# Nanobody mutations against the molybdopterin synthase sulfur carrier subunit

Target, a bacterial molybdopterin synthase sulfur carrier subunit: MKINLIFYAVLQETISEDPLLLEVKKDCTAEQVLELLAEKFPQAAPILKSTRLANEDEYVGKQTLLIEGAEYCLIPPVSGG

Starting nanobody: QVQLQESGGGLVQPGGSLRLSCAASGSISILNEVGWYRQAPGKQREPVAISDIFGSAKYAEPVKGRFTISRDNAQNKVYLQMNSLKPEDTAVYYCWLFKLIKRTESWGQGTQVTVSS

In silico complex, binder last:
């Protein structure tokens, strides 16, 4: 199945400023997407350990199954000032 | 699409203060950046104060220390406290909201701020 990923803050610099269309397995969880991204972009792996996915309304739980064709934003941890 | 309505603009003397308010028609979510832009006659619209989704604010250099952005997500309101106003602050001030998902902007219709003796 295909999902659209949008990167925020430091993840724009370490992965991409543009949305990424990612093909994942059926019944893929948010945690599994984060693991896949850490393998694909090793430079972002430390940040991704504390990164959350969000849909338009709220954060997505780690074990939540993602929806085909949906868009998700990757929100890194709050950086200190 | 979220609709934004500004209030609180007007005429003020140099050194005075104003508080701008912005009412949003829909909920301001955790995935919204909010802010204030301004446009003086003959100039491009420029950012004044932007609050990111973490609540961290960035200010344009000319307004640092004088302006403060805040927001109340429970009441769907965004504020700009403007202190120590200068003639150079004269502009139309626009409320701005950005949705990270869909990457869309929403703008208010603007409120005039005039700083003059």
């Amino acid at each position: 199945m295909k999902i659209n990923l949008i990167f925020y803050a430091v993840l724009q610099e370490t992965i991409s400023e543009d949305p990424l269309l990612l093909e994942v397995k059926k019944d893929c969880t948010a945690e599994q997407v984060l693991e896949l991204l850490a393998e694909k972009f090793p430079q972002a792996a430390p940040i991704l350990k504390s990164t959350r996915l969000a849909n338009e309304d709220e954060y997505v739980g780690k074990q939540t199954l993602l929806i085909e064709g949906a868009e998700y934003c990757l929100i890194p941890p709050v950086s200190g000032g | 699409q979220v609709q934004l309505q500004e209030s609180g603009g007007g005429l003020v003397q140099p050194g005075g203060s104003l508080r701008l308010s912005c009412a949003a028609s829909g909920s301001i979510s955790i995935l919204n950046e909010v802010g204030w832009y301004r446009q003086a006659p003959g100039k491009q619209r420029e950012p004044v104060a932007i609050s990111d989704i973490f609540g961290s604010a960035k200010y344009a250099e000319p307004v640092k220390g004088r302006f403060t952005i805040s927001r109340d997500n429970a009441q769907n309101k965004v504020y700009l406290q403007m202190n120590s106003l200068k003639p150079e602050d004269t502009a139309v001030y626009y409320c701005w909201l950005f949705k990270l998902i869909k990457r869309t902007e929403s703008w208010g219709q603007g409120t005039q701020v005039t700083v003059s003796s």

The target site combines strand residues (I6 to Y8, A54, E71 to C73, I75) with a largely acidic loop (N55 to Y59), a second loop (P76 to V78), and Q12 and E17. Initially, binder I30 and L31 in CDR1 lie against target Y59, A54 and I75, while binder E33 hydrogen-bonds to target Y8. In CDR2, I53 and F54 cover target Y8 and I75. In CDR3, L100 and I101 meet at target C73.

All structures and outcomes here come from computation, with no assay behind them. Mutations are always in the binder, and numbering is sequential along each chain, not by an antibody scheme.

## I30F+I53R

Computationally, the binder carrying I30F+I53R binds far less favorably than the starting design. No reliable pose emerges. Binder I30 touched target Y59, and I53 touched target Y8 and I75. A bulky ring at the first spot or a charge at the second could be responsible.

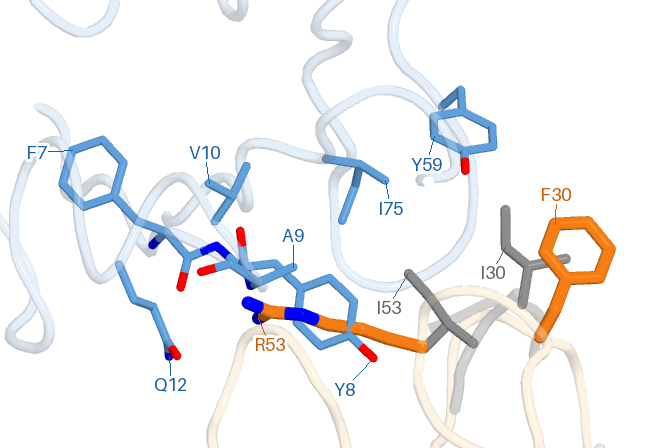
I30F+I53R laid onto the earlier pose, with old side chains gray, new ones orange, and target residues including Y8, Y59 and I75 blue. Only one of the repeated predictions is pictured each time, with dashes for its possible hydrogen bonds; some don't hold up in repeat predictions, and the text doesn't count them.

## I30V+D52E

The I30V+D52E variant is predicted to bind much worse than the running best. Valine shortens the side chain facing target Y59, and glutamate lengthens one that only grazed target Y8. Without a dependable pose, the cause stays open.

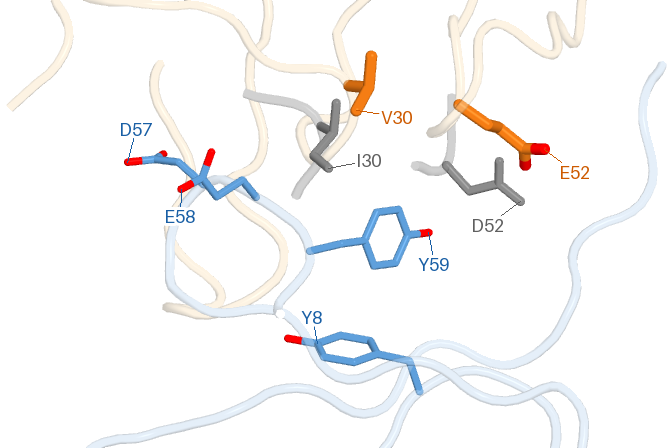
I30V+D52E with target Y8, E58 and Y59.

## F54Y+L100I

F54Y+L100I likely favors complex formation, and becomes the running best. Binder Y54 keeps the ring's contacts with target Y8, I75 and V78 and adds a hydrogen bond to the target P76 backbone. Binder I100 touches target Y8 and C73, as leucine did. The new bond is a plausible explanation, though neither mutation is tested alone.

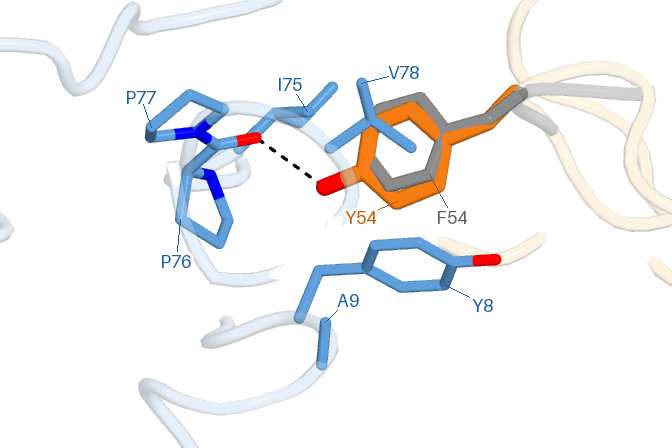
F54Y with target Y8, I75, P76 and V78.

## S29W+I53L

Under S29W+I53L, predicted affinity moves downward. Binder S29 brushed target E56 and D57, whereas tryptophan finds no stable partner. Binder L53 preserves isoleucine's contacts with target Y8 and I75, so the contacts say little about the decline.

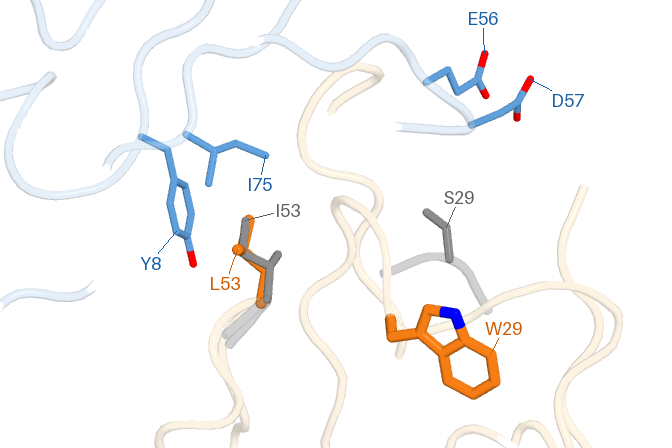
S29W+I53L with target Y8, E56, D57 and I75.

## L31N+Y54I

With L31N+Y54I, binding is expected to fall sharply, and the pose becomes uncertain. Asparagine replaces a hydrophobic side chain lying against target A54 and E58. Isoleucine lacks both the ring that covered target Y8 and the hydroxyl that could reach target P76. Either loss may matter.

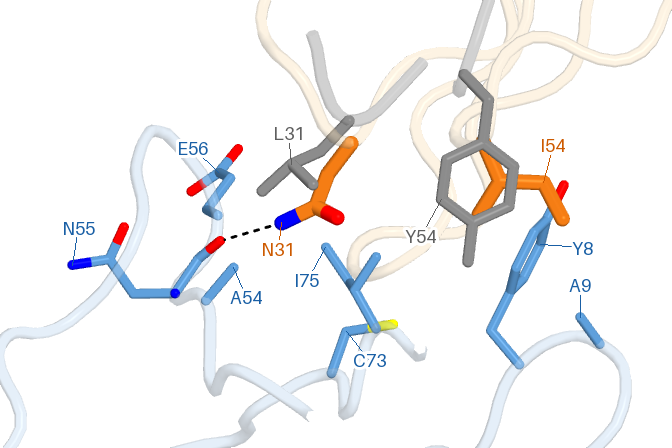
L31N+Y54I with target Y8, A54 and I75.

## L31G+Y54F

In the model, L31G+Y54F compares very unfavorably with the running best and yields no trustworthy pose. Phenylalanine at binder position 54 was compatible with the starting complex, so suspicion falls more on glycine, which leaves no side chain to cover target A54.

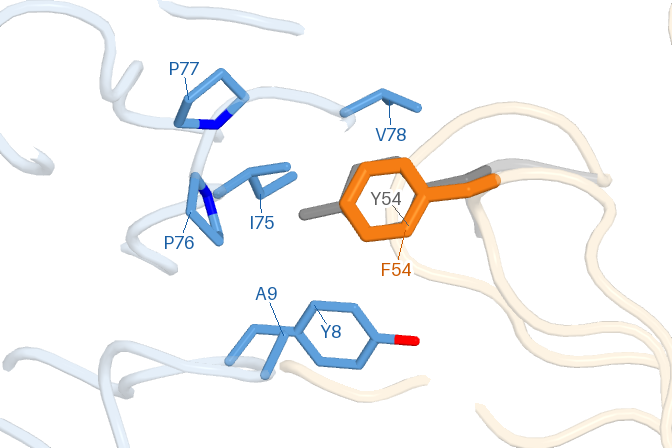
Y54F with target Y8, I75, P76 and V78.

## L31N+I53H

Predicted binding for L31N+I53H is judged far worse, again without a settled pose. Both mutations make a hydrophobic side chain more polar, one beside target A54 and the other beside target Y8 and I75. These surfaces probably prefer nonpolar cover.

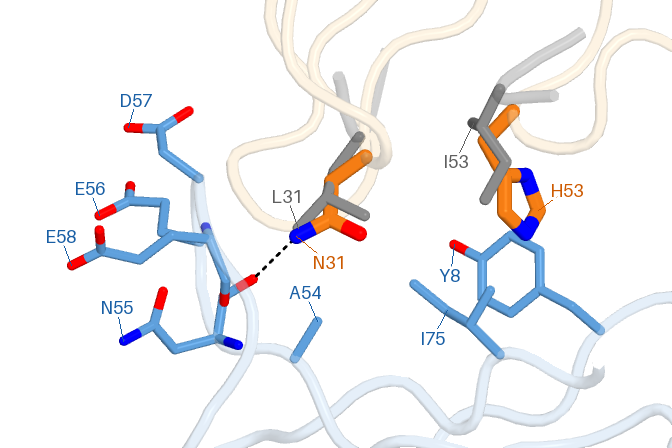
L31N+I53H with target Y8, A54 and I75.

## S29T+L31M+S56I+I101M

S29T+L31M+S56I+I101M is predicted to favor the complex, and all four carry forward. Binder T29 now rests on target D57, and binder I56 reaches target V78, where serine had no steady contact. Binder M31 keeps target A54 and trades E58 for E56, D57 and C73, while binder M101 adds target I6 and Y72. Flexible methionines may follow this surface better than branched side chains.

Elsewhere, binder R103 leaves target P19 and hydrogen-bonds to the target E17 backbone, and binder I53 loses its backbone bond to target Y8.

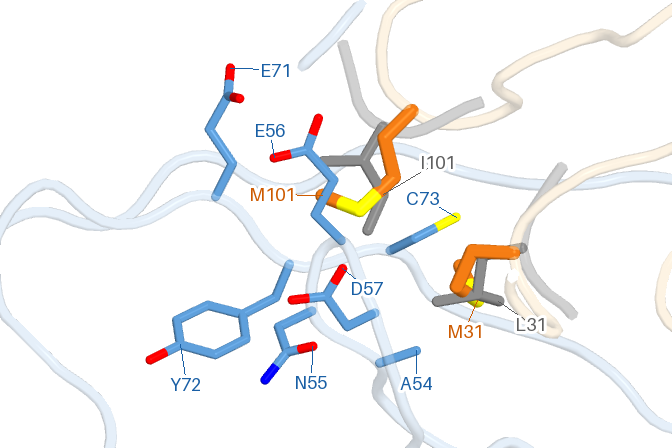
L31M+I101M with target A54, E56, D57, Y72 and C73.

## M31W+M101I

Under M31W+M101I, computed affinity drops. Binder W31 gains a hydrogen bond to the target D57 backbone, but binder T29 and I30 lose their hold on that loop, perhaps displaced by the large ring. Binder I101 gives up target I6, E71 and Y72. A new bond need not improve the whole interface.

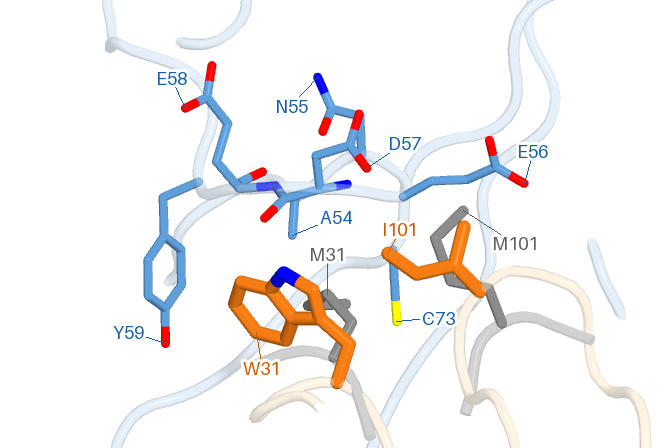
M31W+M101I with target A54, D57, Y59 and C73.

## I53D+I100P

Once I53D+I100P is introduced, binding is expected to decrease greatly, with no convincing pose. Both isoleucines lay against target Y8. Aspartate brings charge to that hydrophobic contact, and proline may distort the CDR3 backbone.

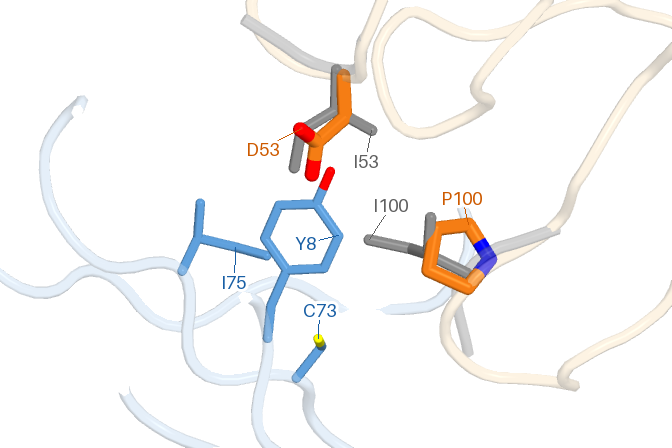
I53D+I100P laid onto the earlier pose, with target Y8, C73 and I75.

## I30L+D52Q

Computationally, I30L+D52Q binds far less well than the running best. Binder L30 loses isoleucine's contacts with target E58 and Y59, suggesting that shape matters here. Binder Q52 skims target Y8 as aspartate did, and binder R103 loses its bond to target E17.

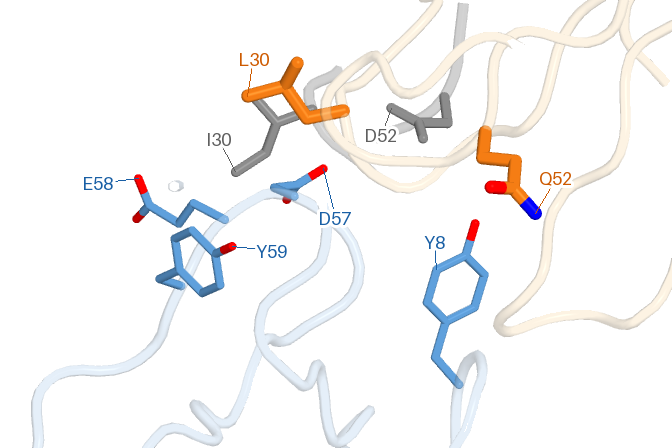
I30L+D52Q with target Y8, E58 and Y59.

## I30R+A57T

The I30R+A57T variant is predicted to bind better, and takes over as the running best. Binder R30 retains the contacts with target E58 and Y59 and adds a salt bridge to E58. Binder position 57 has no steady contact before or after, so a positive charge beside the acidic loop is the likelier explanation.

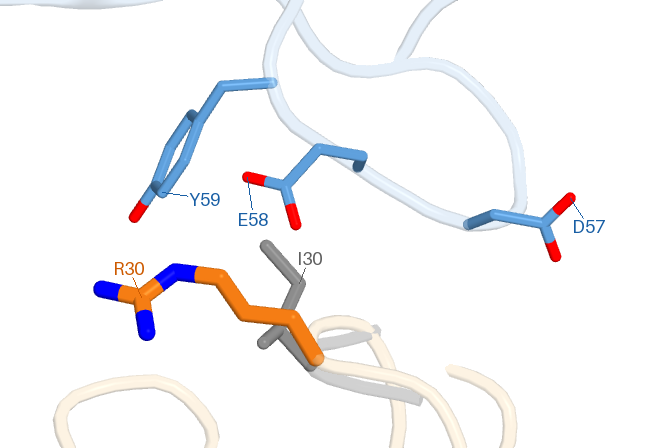
I30R with target D57, E58 and Y59.

## T29V+I100L+M101E+R103T

T29V+I100L+M101E+R103T likely disfavors complex formation strongly, and no clear pose remains. Glutamate puts a negative charge where binder M101 touched target E56 and E71, and threonine removes the arginine that bonded to the backbone of target F7 and E17. These look more disruptive than the modest swaps beside target D57 and Y8.

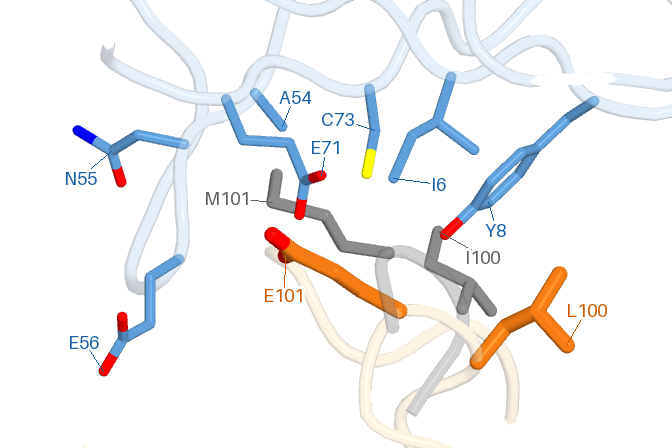
I100L+M101E with target Y8, E56, E71 and C73.

## E33Q+Y54F+I56Q+I100L

Under E33Q+Y54F+I56Q+I100L, modelled affinity falls steeply. Binder Q33 loses glutamate's hydrogen bond to target Y8. Binder F54 loses target Y8, P77 and the bond to P76, and binder I53 also leaves Y8. Although binder Q56 still touches target V78 and binder L100 adds C73, the thinner cover over Y8 may explain the result.

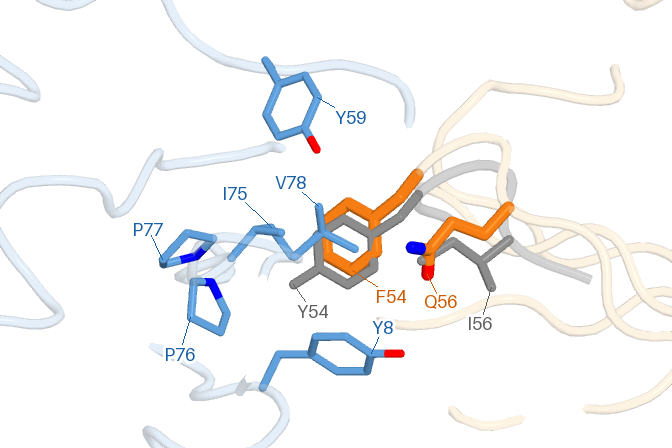
Y54F+I56Q with target Y8, I75, P76 and V78.

## T29Y+E33W

With T29Y+E33W, binding is expected to be much weaker. Binder Y29 still touches target D57, and binder W33 still hydrogen-bonds to target Y8. However, binder R103 loses its bonds to target F7 and E17, so the larger rings may shift the binder's seating.

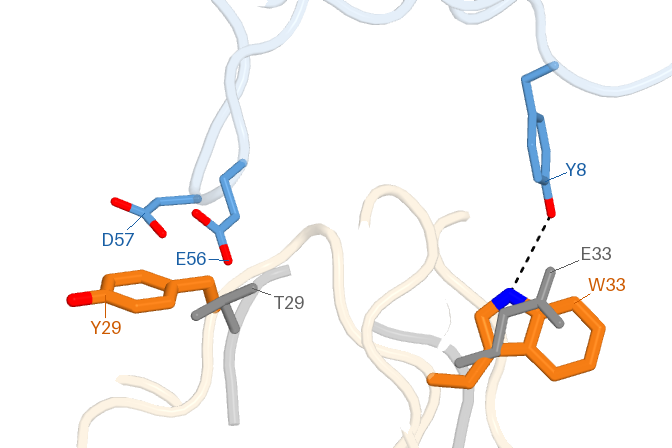
T29Y+E33W with target Y8, E56 and D57.

## M31L+T57L

In the prediction, M31L+T57L binds less favorably than the running best. Binder L31 keeps most of methionine's contacts but misses target Y59. Binder position 57 still has no steady partner, while neighboring I56 loses target V78. Methionine's longer reach may be useful.

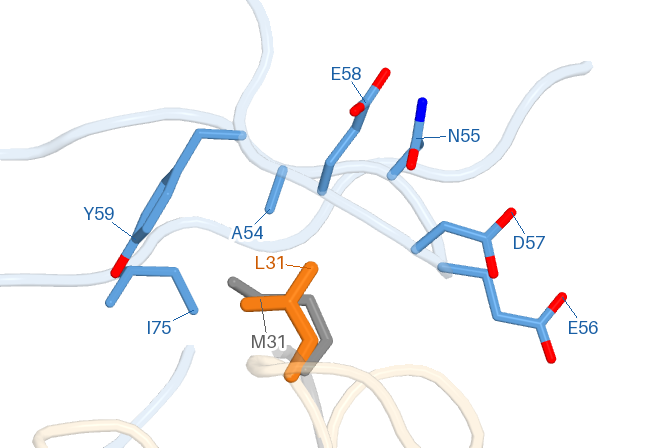
M31L with target A54, E58 and Y59.

## N32S+E33I+F98Y+K102R

Computed binding for N32S+E33I+F98Y+K102R is judged better, making it the running best. Binder K102 formed a salt bridge with target E71, and arginine's broader charged group bridges both E56 and E71, a plausible source of the gain. Binder positions 32 and 98 have no steady contact before or after. Binder I33 gives up the hydrogen bond to target Y8, which is therefore dispensable in this combination.

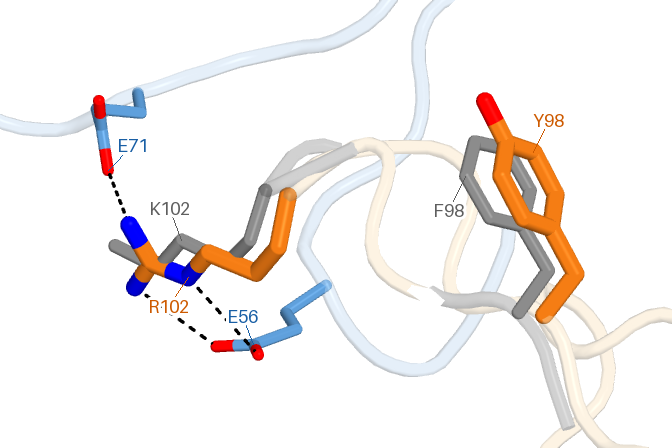
F98Y+K102R with target E56 and E71.

## I53S+Y54M

I53S+Y54M likely works heavily against complex formation. Binder I53 and Y54 together covered target Y8, I75, P77 and V78 and bonded to P76. Serine now only grazes target Y59 and I75, and methionine only Y59. Losing this hydrophobic patch probably accounts for the drop.

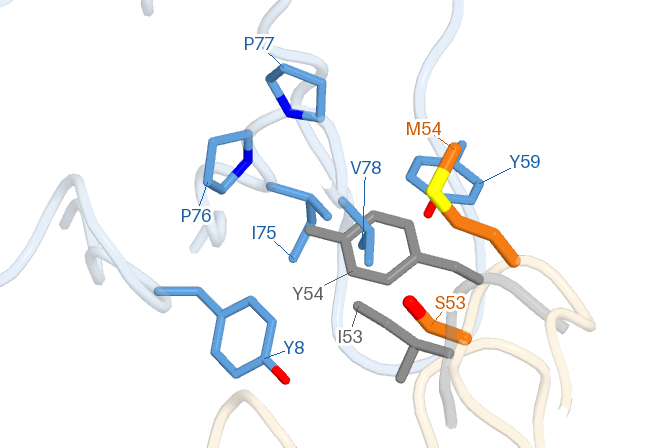
I53S+Y54M with target Y8, Y59, I75 and P76.

## The resulting design

The overall best is the candidate that added N32S+E33I+F98Y+K102R to the mutations already carried forward. It has a confidently modelled interface and is predicted to bind far better than the start.

Final nanobody: QVQLQESGGGLVQPGGSLRLSCAASGSITRMSIVGWYRQAPGKQREPVAISDIYGITKYAEPVKGRFTISRDNAQNKVYLQMNSLKPEDTAVYYCWLYKIMRRTESWGQGTQVTVSS

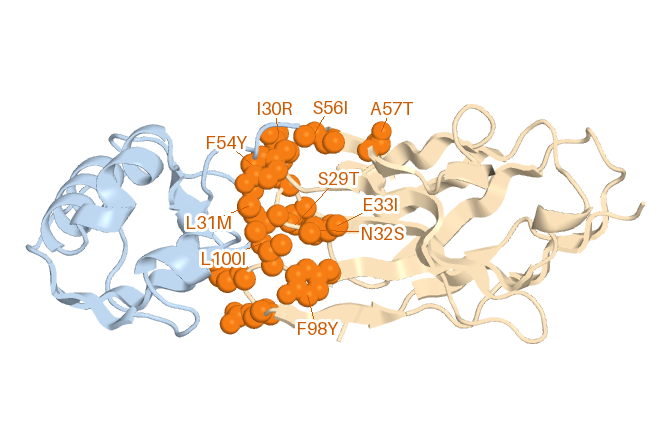
The final complex, with the target pale blue, the binder pale orange, and side chains that differ from the start as orange spheres.

## What the target wants from a binder

Over target Y8, I75 and V78, the predictions favor hydrophobic cover from binder I53, Y54 and I100, with the tyrosine also bonding to the target P76 backbone. They favor flexible methionines at binder positions 31 and 101, spread along target A54 to Y59 and across I6 and E71 to C73, respectively.

Around the acidic residues, they favor a small threonine at binder position 29 and arginines at 30 and 102. Binder R102 pairs with target E56 and E71. Binder R30 touches target Y59 and makes a backbone bond with D57, although its earlier salt bridge is not seen in the final model. Binder R103 adds bonds to the target F7 and E17 backbone.

The predictions argue against polar or charged residues at binder position 53, losing the ring at 54, small or polar residues at 31, bulky rings at 29 to 31, proline at 100 and an acid at 101. Every candidate combines mutations, so these preferences remain inferences.